# Tuning a helical minibinder against a bacterial DUF493 protein

The starting design is a 70-residue helical minibinder, and its target is a bacterial DUF493 domain-containing protein.

Target sequence: MNKENNINKAPNPEEFYKKLHTQLEDHHNFPEDYTFKFIIENNPSLLTDIYKVFDETKNTFSTRESSNGKYISCTIVAFVLDAEHVIRLYKETAKIDGVIML

Starting binder: QPESLRELIEVELDGYDDDALFEFAEFAAFFLSHPSAPAETTERILAELERVARRRGSTRLARRIRRALQ

Computed backbone of the complex, before any changes:
Amino acid sequence: MNKENNINKAPNPEEFYKKLHTQLEDHHNFPEDYTFKFIIENNPSLLTDIYKVFDETKNTFSTRESSNGKYISCTIVAFVLDAEHVIRLYKETAKIDGVIML
Amino acid sequence: QPESLRELIEVELDGYDDDALFEFAEFAAFFLSHPSAPAETTERILAELERVARRRGSTRLARRIRRALQ
């Protein structure tokens, strides 16, 4: 398998999540704790919106602020049931403007 | 501001060995290709991942990240 594949086009959302689903099933043994990482500009309403997406899960929510306070890194370790659960959480988070998924 | 974002990325990557760094960068490049990702911030995150990879002497990772920025 060529791990140097060129990302010369952004996939459409459907294709993106199909690839993610395959990767999740290949590399995980659900149910398990899964780590989500996000970066946002420091806006308290964005943190609240992310928190609400994950409120359905048993999770640990932590943040780290940049030294000048402009950005926040969010780390959420959530107990997830399967790959589709992970993808649904990513899709809900993607609806929030200004959230960078990592 | 690039210095502030660089700091966050460096802290997030602290303690990653080379294998973990490669895996993280591949996952991040994949997610940052999402159509709704903020382009300016996405480019800055990928550039910082390339900088960390180069600092560790990982030419393959640095090249892959550079391609994702095109």

The binder's first helix lies across the target's strands, where binder L8 touches target R64, S66 and Y71–S73, and binder E12 forms a salt bridge with target K37. From the second helix and following loop, binder F30, F31, L32 and H34 cover a largely hydrophobic patch that includes target F16, L20, Y90, M101 and L102. The third helix rests against target I100 and L102.

Every structure and binding effect here comes from computation, not measurement. All changes are to the binder, and each mutant is built on and compared with the current lead, initially the starting design.

## 1. What happens with F30M and L32E?

This mutant is predicted to bind worse, and its pose is uncertain. Binder F30 had covered target F16, K19 and L20, while binder L32 touched target L102. Losing a ring and putting charge beside a hydrophobic residue could both be costly.

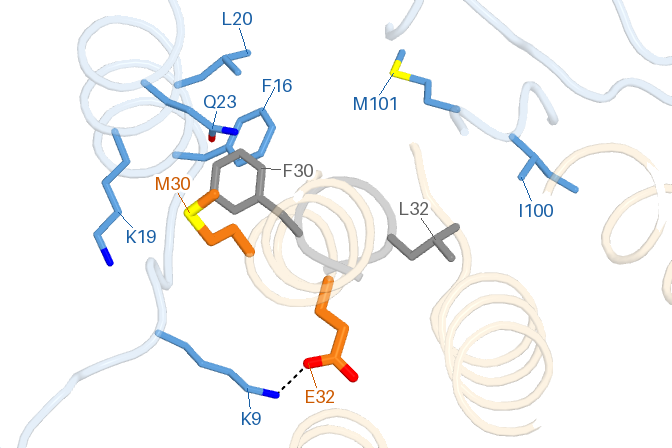
F30M and L32E near target F16, K19, L20 and M101, with old side chains gray, new ones orange and target residues blue. In every panel, a dashed line is a polar contact in that particular model; some don't hold up in repeat predictions, and the text doesn't count them.

## 2. How do E10G and F27Q fare?

The pair is predicted to bind much better and becomes the current lead. Binder F27 touched target Q23, whereas Q27 reaches target L102 and hydrogen-bonds to its backbone. That bond is a plausible source of the gain, though E10G may contribute despite having no consistent target contact.

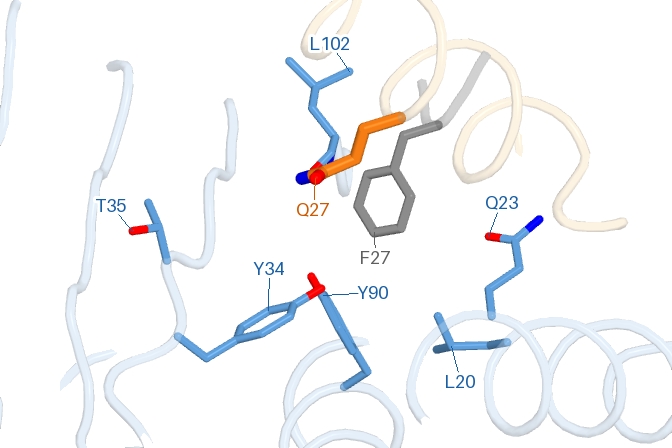
F27Q among target L20, Q23, Y90 and L102.

## 3. What about F30A with Q70T?

These changes are expected to hurt badly, and no reliable pose emerges. Alanine cannot fill the space binder F30 occupied against target F16, K19, L20 and Q23. Binder Q70 only grazed the target, making the lost ring the likelier cause.

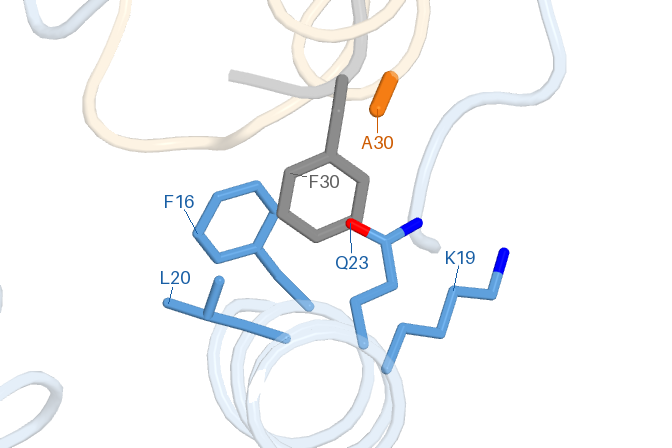
F30A, laid onto the earlier design's pose, beside target F16, K19, L20 and Q23.

## 4. What do S4A and L8I do?

Together they are expected to help, and both carry forward into a new lead. Binder A4 adds target K70 to the existing contact with Y71. Binder I8 trades target R64 for I39 and E65, while binder V11 gains a backbone hydrogen bond to R64. The helix may sit more snugly on the strands, but neither change can claim sole credit.

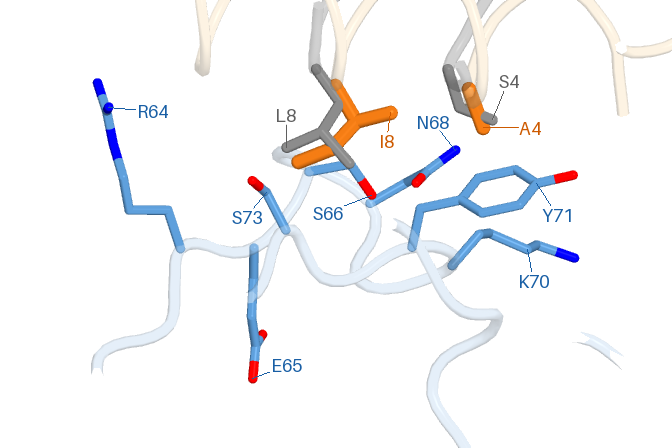
L8I and S4A beside target R64, E65, S66, K70, Y71 and S73.

## 5. Where do S33Q and A47S take the design?

The mutant is predicted to bind worse. Binder Q33 keeps the backbone hydrogen bond to target A10 and adds contact with N8, but neighboring binder L32 loses its hold on target K9 and L102. Position 47 makes no lasting target contact, so disturbance around position 33 is the more visible explanation.

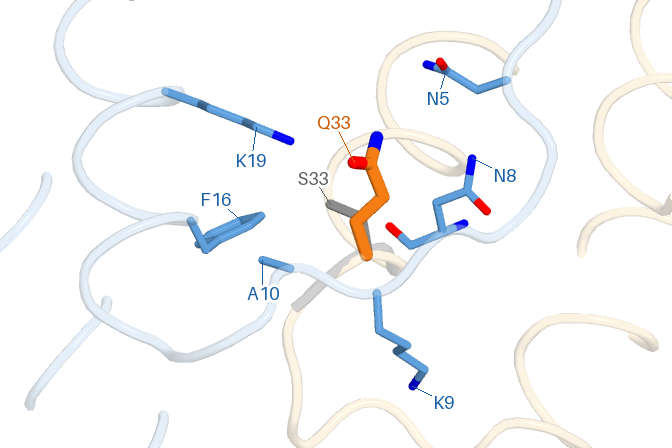
S33Q near target N8, K9 and A10.

## 6. How does F31L pair with L32A?

Predicted binding is much worse. Binder L31 keeps target Y90, M101 and L102 but loses F16 and L20. Binder A32 gives up both the L102 contact and the backbone hydrogen bond to target K9. Shrinking two neighbors at once may leave this patch underfilled.

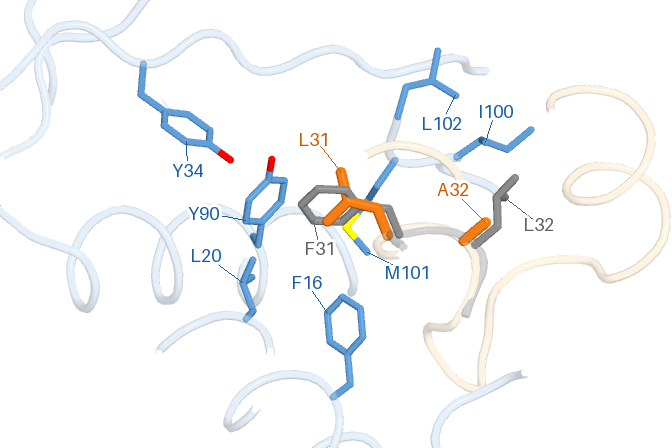
F31L and L32A facing target F16, L20, Y90, M101 and L102.

## 7. What comes of A28G and A29F?

This pair is expected to hurt considerably. Binder G28, like the alanine, only brushes target L102. Binder F29 now rests on target I7, but binder F31 loses target L20 and binder L32 loses L102. Glycine may loosen the helix, or the new ring may displace it.

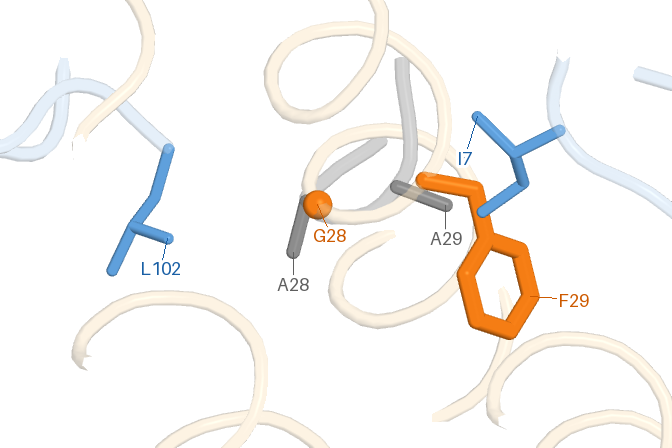
A29F and A28G with target I7 and L102.

## 8. What is the effect of E7D and E43L?

Predicted binding is about the same, so the current lead stays. Binder D7 preserves the glutamate's contacts with target S66 and S67 and adds another hydrogen bond to S67. Position 43 stays clear of the target. An extra hydrogen bond evidently does not guarantee a gain.

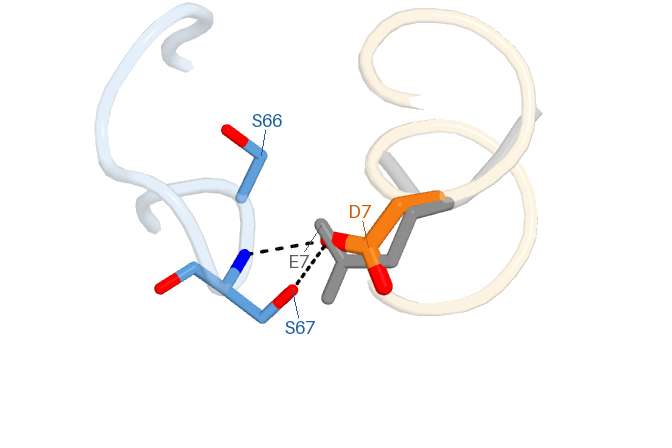
E7D beside target S66 and S67.

## 9. How do S33L and I45L work out?

The mutant is predicted to bind much worse. Binder L33 touches target P11 and F16 but loses the backbone hydrogen bond to A10, while binder position 45 switches from target I100 to L102. The new hydrophobic contacts may be poor compensation for that backbone pairing.

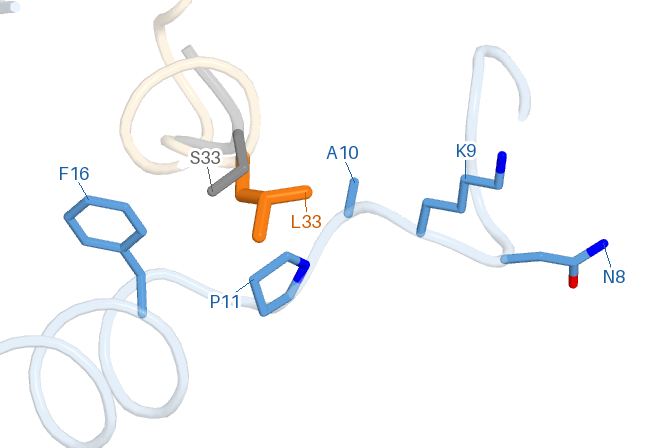
S33L near target A10, P11 and F16.

## 10. What happens with E7F and F24Y?

These changes are expected to hurt substantially. Binder F7 still touches target S67, but its ring cannot reproduce the glutamate's hydrogen bond. Binder Y24 only skims target K37, which F24 packed against, and binder E12 also loses packing there. Either site could be responsible.

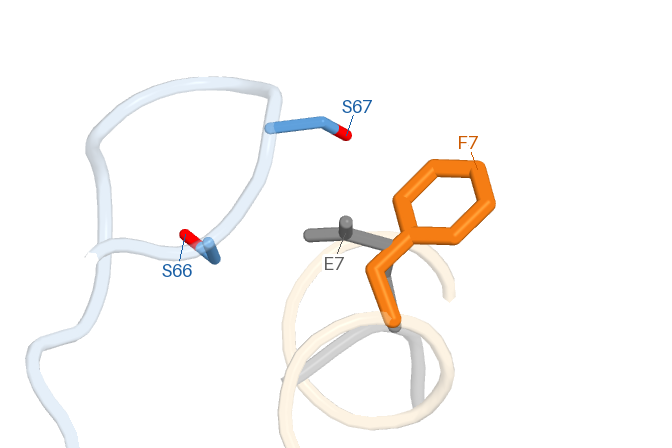
E7F next to target S66 and S67.

## 11. What about L32Q with S33H?

This combination is predicted to bind far worse, and the pose shifts. Binder Q32 keeps none of the leucine's contacts with target K9 and L102, and binder H33 loses the backbone bond to target A10. Those two neighboring anchors probably help position the whole binder.

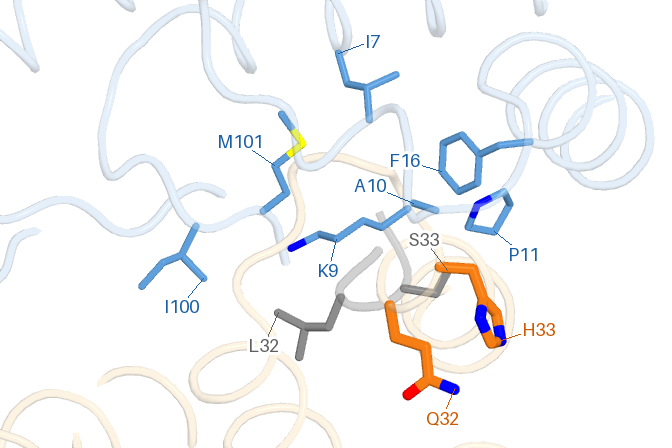
S33H and L32Q near target K9, A10, P11 and M101.

## 12. How do E7S and H34Y fare?

The mutant is predicted to bind much worse and adopts a different pose. Binder S7 loses target S66 and S67. Binder H34 had nestled against target F16, Y17 and M101, hydrogen-bonding to Y17, but the tyrosine ends up at target Y34 and T35. It may not fit the histidine's site.

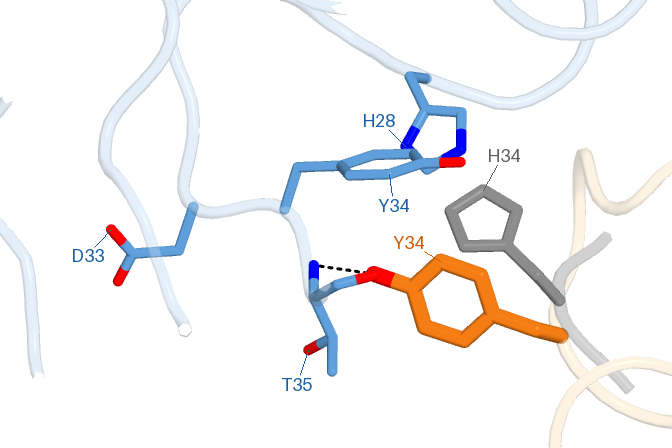
H34Y, with the old binder laid onto the new pose, near target H28, D33, Y34 and T35.

## 13. What do I8K and T42I do?

They are expected to hurt severely, and the model cannot place the binder with confidence. Binder I8 was tucked against target I39, E65, S66 and Y71–S73, where a charged lysine is probably hard to accommodate. Binder T42 touched target I7, so its replacement may matter too.

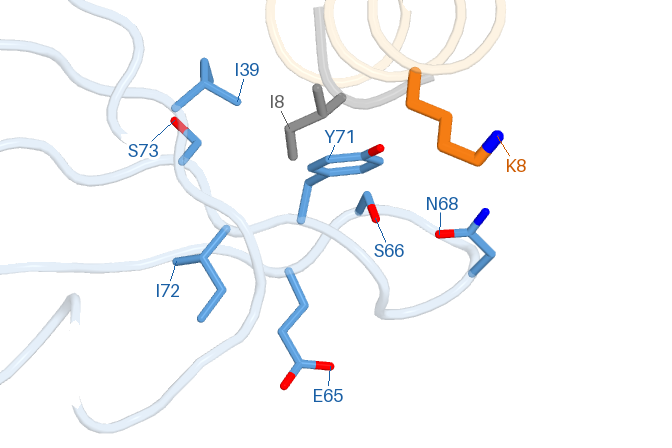
I8K among target I39, E65, S66, Y71 and S73.

## 14. Where do H34I and L46Y lead?

Predicted binding is far worse. Binder I34 merely grazes target A94, losing the histidine's packing and its hydrogen bonds to target K9 and Y17. Binder Y46 loses the leucine's contact with target I7. Hydrophobic bulk alone seems insufficient at position 34.

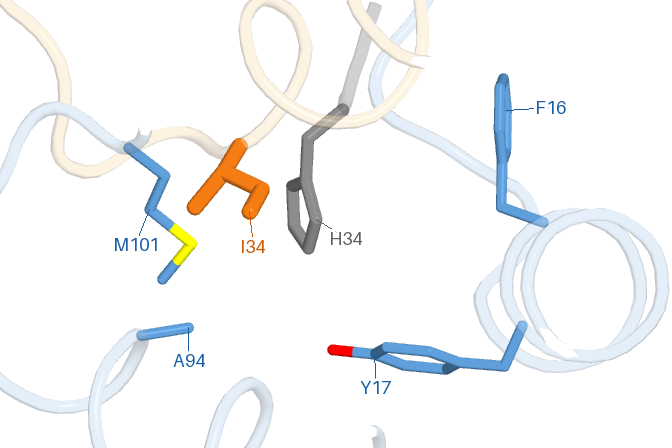
H34I near target F16, Y17, A94 and M101.

## 15. How does V11A pair with F31L?

This mutant is predicted to bind better and becomes the current lead. Binder A11 still touches target R64 but loses its backbone hydrogen bond, and binder L31 again gives up target F16 and L20. Elsewhere, binder L5, I8 and F24 gain target I39, R64 and L102 respectively, though I8 loses I39 and Y71.

These exchanges do not clearly explain the gain. Since F31L also appears in mutant 6, L32A now looks the likelier problem there.

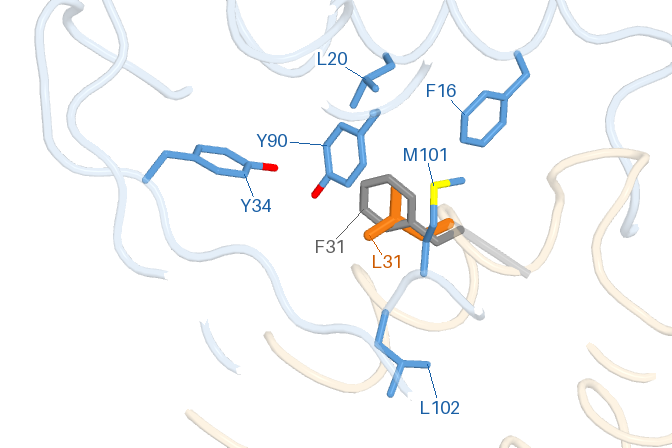
F31L beside target F16, L20, Y90, M101 and L102.

## 16. What comes of F30V and L69V?

The pair is expected to hurt. Binder V30 keeps target K19 and L20 and picks up Q23, but no longer reaches F16, while binder H34 loses target Y17. Position 69 remains peripheral. With F31 already replaced, the ring at position 30 may be especially useful for covering target F16.

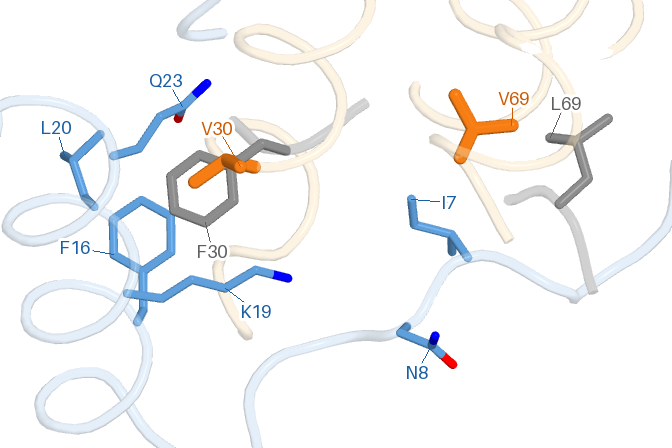
F30V and L69V with target I7, N8, F16, K19, L20 and Q23.

## 17. What is the effect of L32Q and H34N?

The mutant is predicted to bind worse. Binder Q32 keeps the backbone bond to target K9 and adds one to the M101 backbone, but loses packing on L102. Binder N34 retains only target F16. The new polar contact apparently cannot offset these losses.

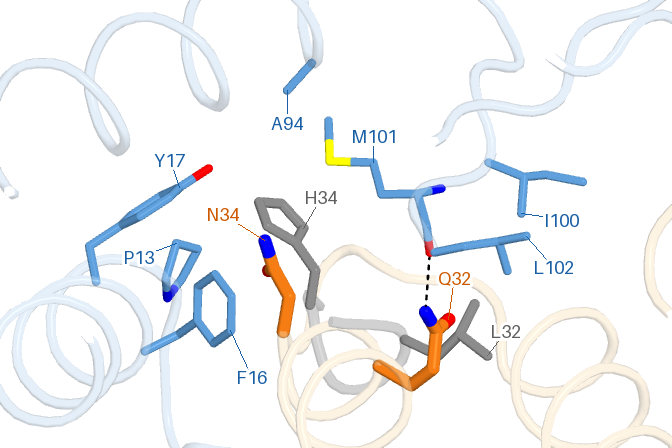
H34N and L32Q near target F16, Y17, M101 and L102.

## What does this target want from a binder?

Mutant 15 is the best design overall, carrying S4A, L8I, E10G, V11A, F27Q and F31L. It has a confidently modelled interface and is predicted to bind much better than the start.

Final binder: QPEALREIIGAELDGYDDDALFEFAEQAAFLLSHPSAPAETTERILAELERVARRRGSTRLARRIRRALQ

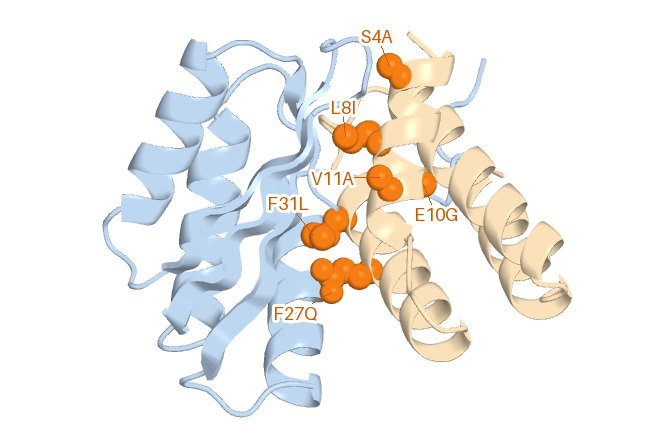
The final complex, with the target pale blue, the binder pale orange and side chains that differ from the start as orange spheres.

Because changes came in pairs, individual preferences are inferences. Along the target's strands, the predictions favor a hydrophobic isoleucine at binder position 8, with small alanines at 4 and 11. An acidic residue at binder position 7 suits target S67, and binder E12 keeps its salt bridge with target K37.

On the hydrophobic patch, they favor binder F30 against target F16 and L20, and leucines at 31 and 32 against target L102. Binder S33 pairs with the backbone of target A10, while binder H34 combines ring packing with a hydrogen bond to target Y17. Glutamine at 27 arrives with the large predicted gain, although its L102 bond is not evident in the final model.

The predictions argue against lysine at binder position 8, losing the ring at 30, small or polar residues at 32, larger residues at 33, and replacing the histidine at 34.